NapD is a chaperone from Pseudomonadota that assists the maturation of periplasmic nitrate reductase. The site considered here lay mainly on its β-strands and combined nonpolar and aromatic side chains with small polar and acidic ones. All structures and binding effects described below were predicted by computation, and none was measured experimentally.

Target sequence: MKIASLVLRALPADFPEIKQALARIPGVEIHGSTDESGRIVVTVEDGDGWSVTDSILAVNLAPKVQAVTLAYEYTDDGLELTEA

Starting minibinder, 72 residues: SPEREKERKIQAIVEDMLRHVRLAAVGRGEDEAVAEMRRLLEAVVERNRGSSLEEAIKALIVTHIAFMLALQ

Predicted starting complex, target first:
């Protein structure tokens, strides 16, 4: 399981169009936006048939997105569990 | 156990997030920022005690991002 969080910069007038485009990208969830600073907060999770990297690329290519900053990344490398 | 491993992973994320907050707050009251962030993250952990690992991690991440943006 890998989860990345992204802060997107864009004009607030473009948020509805951007949010529609984001909804089509696998593993992307929108967690909030702030009009005054022109930021949208999303998380991107990998899944069956897509990767966080592919979805981040799609976010970067979404129309009207001005910048994308990786804010945090979590990777669970699947450490083995020892059962007693 | 699975529950103990979940708790270990969550605690590791919390400590990692606190390191990020300390670095972002250098010269701007970093000890106070870390203490406040720890309190917020611990509340998130408690609220998500019955949640899946994925749900808890997403809640932690959203809280972390909101705090980091407020530091700007």
């Amino acid at each position: 399981m890998k989860i990345a969080s992204l802060v997107l910069r864009a004009l607030p007038a473009d948020f509805p169009e951007i949010k529609q485009a984001l909804a089509r990208i696998p593993g992307v969830e929108i967690h909030g936006s702030t009009d005054e600073s022109g930021r949208i907060v999303v998380t991107v999770e990998d899944g069956d048939g897509w990767s966080v990297t592919d979805s981040i690329l799609a976010v970067n290519l979404a129309p009207k997105v001005q910048a994308v900053t990786l804010a945090y990344e979590y990777t669970d490398d699947g450490l083995e569990l020892t059962e007693a | 156990s699975p529950e103990r491993e979940k708790e270990r992973k969550i605690q590791a994320i919390v400590e990692d997030m606190l390191r990020h907050v300390r670095l972002a707050a250098v010269g701007r009251g970093e000890d106070e920022a870390v203490a406040e962030m720890r309190r917020l993250l611990e509340a998130v952990v408690e609220r998500n005690r019955g949640s899946s690992l994925e749900e808890a991690i997403k809640a932690l991440i959203v809280t972390h991002i909101a705090f980091m943006l407020a530091l700007q």

Helix 1 of the binder lay against NapD Y72, Y74 and D76. Helix 3 shared the two tyrosines and extended across the target from M1 and I3 to V41 and A71. Each mutant was made from, and compared with, the current lead, meaning the best design up to that point.

## Mutant D16I

Isoleucine replaced binder D16, a helix 1 residue hydrogen-bonded to NapD Y72. The substitution was strongly disfavored by the calculation. No reliable complex was obtained, but the inability of an isoleucine side chain to hydrogen-bond offered a plausible cause.

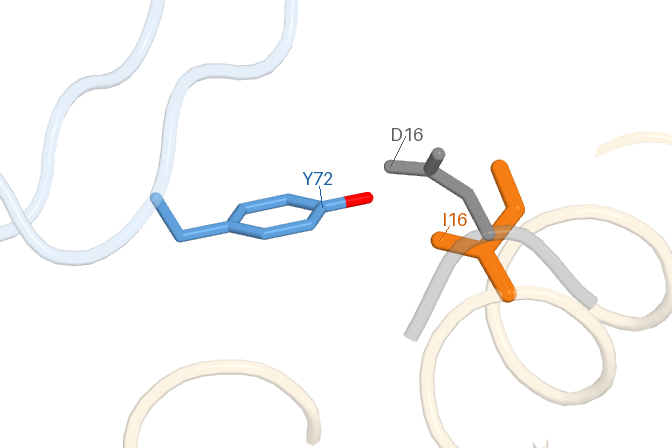
D16I beside NapD Y72, with the old side chain in gray, the new one in orange and the target in blue. Dashes in these pictures mark polar contacts in a single prediction; the discussion ignores those that don't recur across predictions.

## Mutant K58M

On binder helix 3, K58 rested against NapD I3 and formed salt bridges with E29 and E45. Methionine here was predicted to be tolerated, without displacing the lead. It touched target I3, H31 and T43, while binder I65 and L69 reached target V7 and binder L53 left target M1. Added packing may have offset the lost charge pairs.

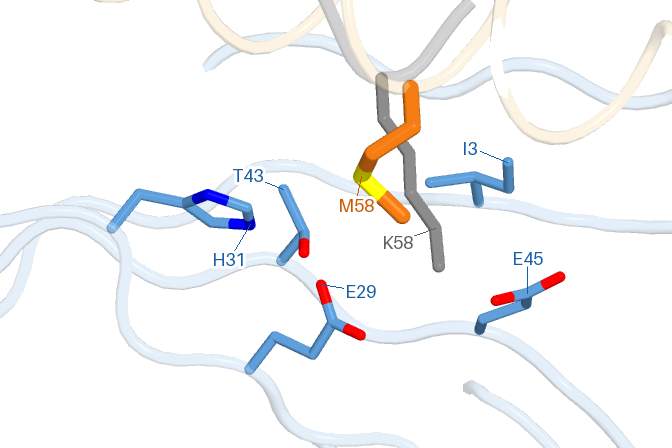
K58M among NapD I3, E29, H31, T43 and E45.

## Mutant E5Y

Binder E5, on helix 1, only grazed NapD L81 and was changed to tyrosine. The mutant scored level with the current lead and was not retained. The ring lay against target E80 and L81, but binder L53 and I57 lost contact with target M1 and I3, respectively, perhaps cancelling any peripheral gain.

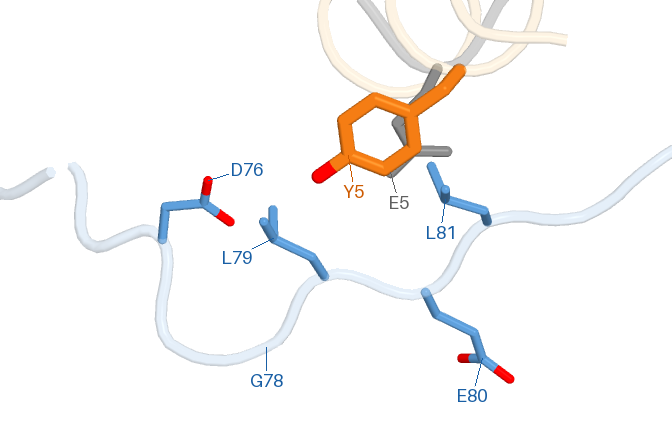
E5Y near NapD D76, L79, E80 and L81.

## Mutant I61K

Lysine was substituted for binder I61, which packed from helix 3 against NapD I3 and Y72. This was predicted to be severely damaging, and the binder could not be placed with confidence. Burying a charge between these largely nonpolar side chains was probably costly.

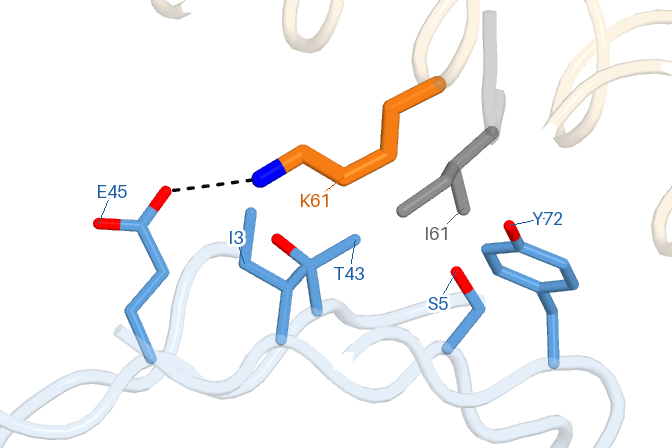
I61K with NapD I3, S5, T43, E45 and Y72.

## Mutant I13W

Binder I13, the helix 1 partner of NapD Y74, was enlarged to tryptophan. The mutant scored far below the current lead. Its binding mode remained uncertain, although the indole may simply have been too large for the space.

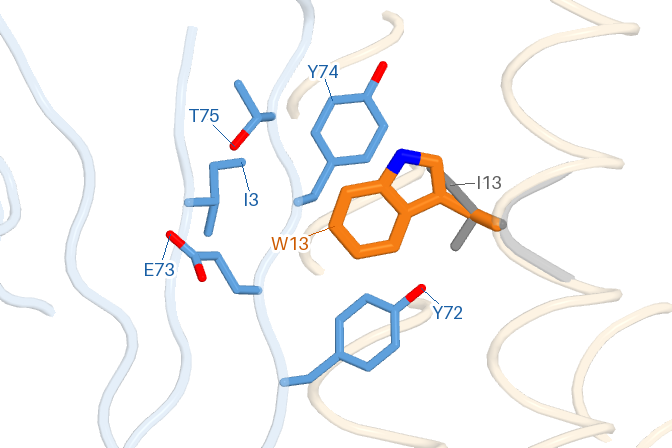
I13W laid onto the earlier design's pose, with NapD I3 and Y72 to T75.

## Mutant E54R

Binder E54, on helix 3, touched NapD M1 and sat near the similarly charged E45. Reversing its charge with arginine was favored by the calculation, and E54R became the current lead. R54 kept the M1 contact, packed against target E45 and formed salt bridges with E45 and D46; binder K58 also settled against E45. The likely benefit was the conversion of repulsion into attraction.

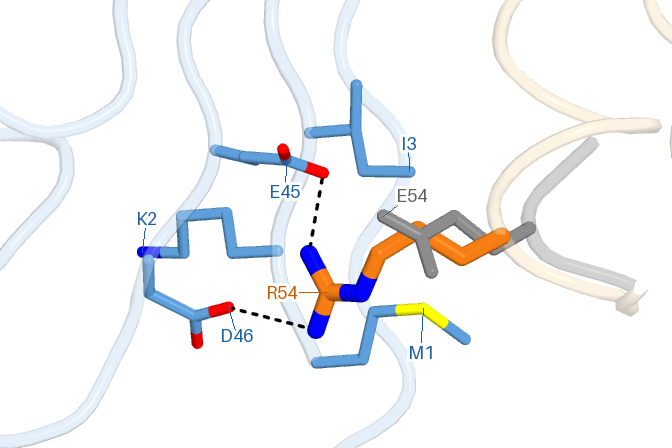
E54R alongside NapD M1, E45 and D46.

## Mutant I65M

Methionine replaced binder I65, whose helix 3 side chain met NapD S5, V41 and A71. The calculation showed no clear preference, so isoleucine stayed. M65 had the same partners, and binder L69 gained contact with target V7. Either nonpolar shape apparently fitted.

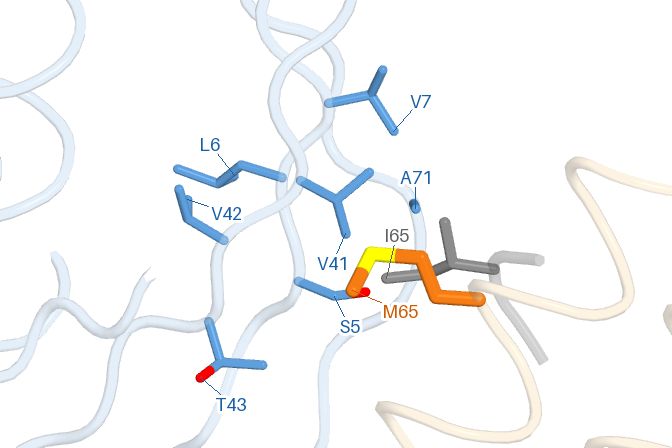
I65M facing NapD S5, V7, V41 and A71.

## Mutant I13Y

Binder I13, still against NapD Y74, was changed to tyrosine. The substitution was predicted to be damaging. Although Y13 reached both target Y72 and Y74, binder I61 lost target Y72 and binder I65 lost target A71. Bulk was again the suspected cause, with the ring perhaps disturbing the seating of helix 3.

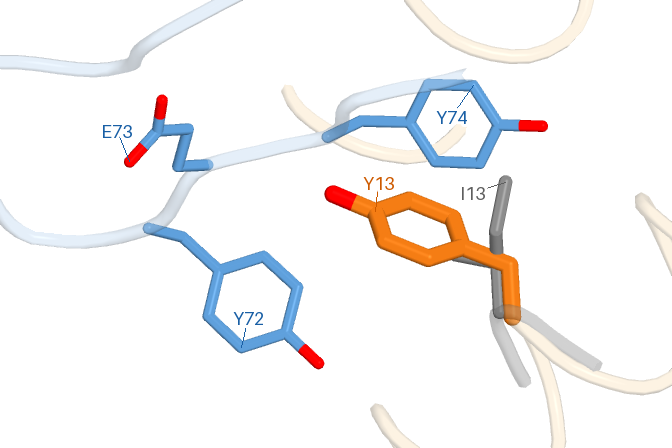
I13Y next to NapD Y72, E73 and Y74.

## Mutant R54N

Asparagine replaced binder R54, which touched NapD M1 and paired with E45 and D46. This mutant scored below the current lead. N54 retained only M1, and binder K58 no longer packed against target E45. The advantage of arginine therefore seemed to involve its positive charge and reach, beyond the mere removal of an acid.

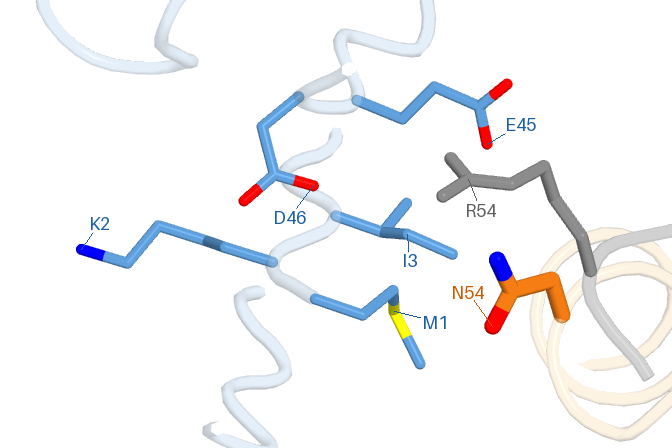
R54N alongside NapD M1, E45 and D46.

## Mutant G50N

Binder G50, a loop residue without persistent target contact, was changed to asparagine. The effect was predicted to be neutral, and glycine was kept. N50 likewise stayed clear of NapD, which probably explained the indifference.

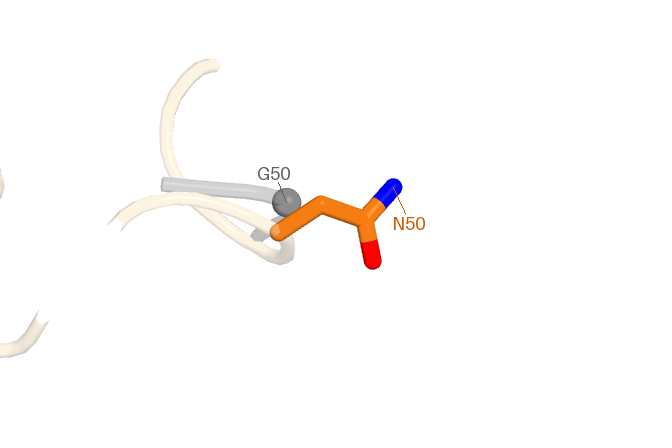
G50N, with no target residue near enough to be drawn.

## Mutant I57R

Binder I57 packed from helix 3 against NapD I3 and Y74. Arginine in its place was heavily disfavored by the calculation, and no dependable arrangement of the complex emerged. As at position 61, a long charged side chain presumably suited the nonpolar surface poorly.

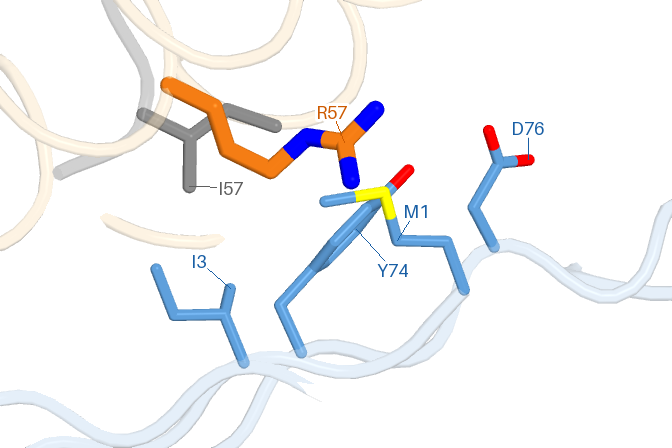
I57R with NapD M1, I3, Y74 and D76.

## Mutant D16F

Phenylalanine replaced binder D16, the hydrogen-bond partner of NapD Y72. The mutant scored below the current lead. F16 packed against target Y72 and L81, and binder I13 and H20 reached target L79 and E83, respectively. However, binder M17 lost target Y72, binder I61 lost target I3, and one like-charge approach gave way to another. Together with D16I, this suggested that nonpolar packing could not replace the hydrogen bond.

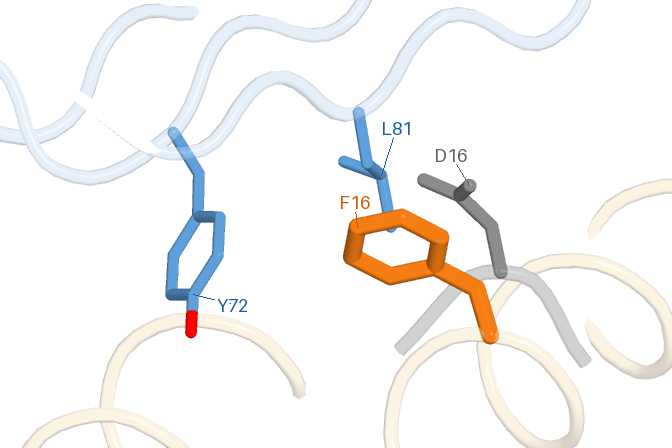
D16F beside NapD Y72 and L81.

## Mutant H20R

Binder H20, which lay against NapD Y72 from helix 1, was changed to arginine. The substitution was predicted to be highly advantageous and joined E54R in the current lead. R20 packed against the same tyrosine, so the contacts did not explain the gain. A guanidinium group can interact favorably with an aromatic ring, but that explanation remained conjecture.

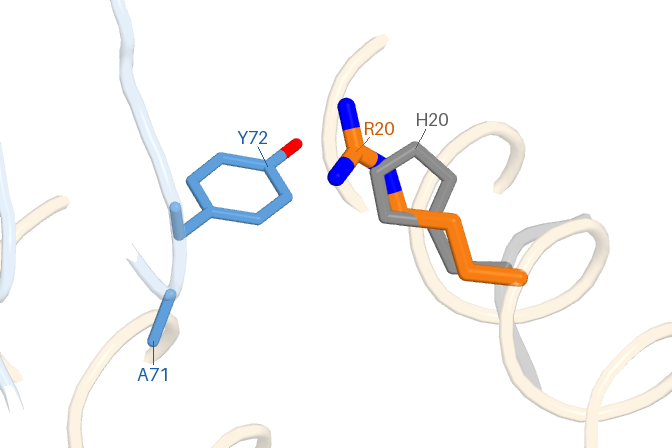
H20R near NapD A71 and Y72.

## Mutant A66F

On helix 3, binder A66 made no lasting contact with NapD. Its phenylalanine mutant scored about the same as the current lead and was set aside. F66 reached target H31 and V41, and binder I65 gained target V7, but binder R54 and K58 lost packing against target E45 and I3, respectively. These changes may have balanced.

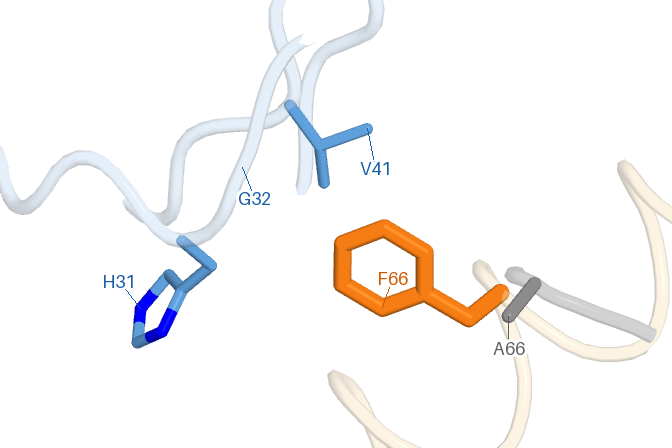
A66F facing NapD H31, G32 and V41.

## Mutant I13V

Binder I13, in contact with NapD Y74, was shortened to valine. This was predicted to be tolerated, leaving the lead unchanged. V13 held Y74, although binder R54, K58 and L69 lost some packing elsewhere. Compact branched side chains thus appeared to fit here better than aromatic ones.

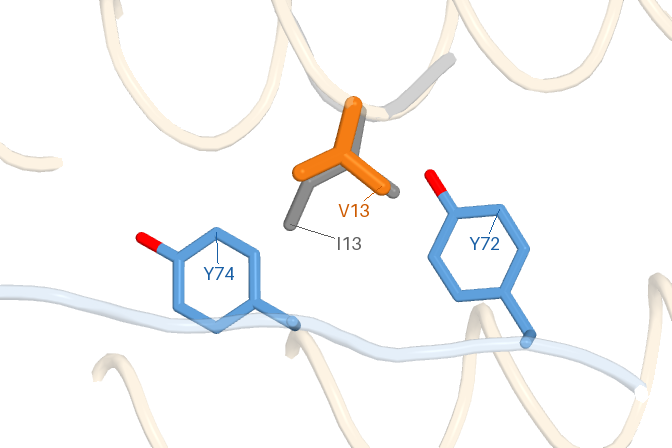
I13V next to NapD Y72 and Y74.

## Mutant I65T

Threonine replaced binder I65, which in the current lead touched NapD V41 and A71. The mutant scored above that lead and was carried forward. T65 exchanged those contacts for packing and a hydrogen bond with target S5, while binder I61 and L69 gained target S5 and V7, respectively. Since methionine had brought no advantage, the smaller size and hydroxyl of threonine probably made a better match for the serine.

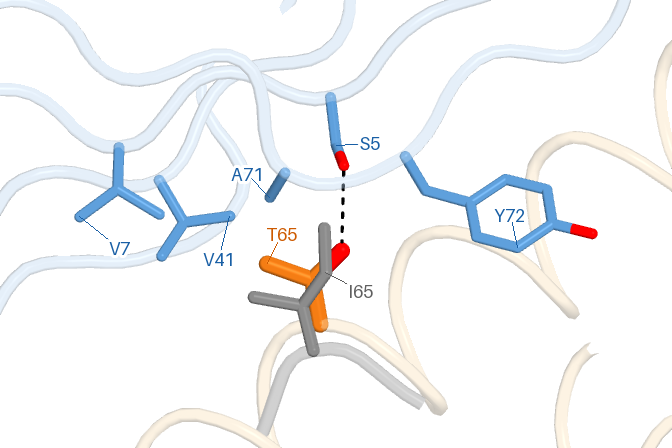
I65T facing NapD S5, V7, V41, A71 and Y72.

## The resulting interface

The best design overall combined H20R, E54R and I65T, and scored far above the starting minibinder in the calculation.

Final sequence: SPEREKERKIQAIVEDMLRRVRLAAVGRGEDEAVAEMRRLLEAVVERNRGSSLREAIKALIVTHTAFMLALQ

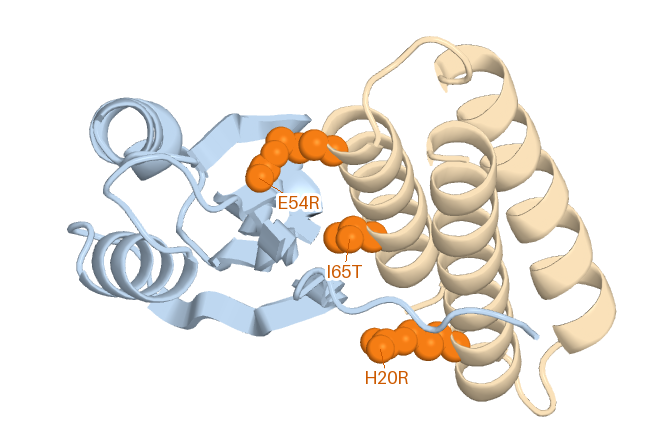
The final complex, with NapD in pale blue, the binder in pale orange and side chains differing from the start as orange spheres.

The predictions favored a nonpolar center, with binder I13, I57 and I61 covering NapD I3, Y72 and Y74. Position 13 suited isoleucine or valine. Around target Y72, which binder M17 and H64 also contacted, they favored a hydrogen-bonding aspartate at binder position 16 and arginine at 20. On helix 3, they preferred arginine at 54, opposite target E45 and D46, and threonine at 65, opposite target S5. Binder position 58 accepted either lysine or methionine, and aromatic contacts added at 5 or 66 brought no predicted benefit.

The features to avoid, by the same predictions, were aromatic bulk at binder position 13, nonpolar replacements at 16, an acidic or short neutral side chain at 54, and positive charge at 57 or 61.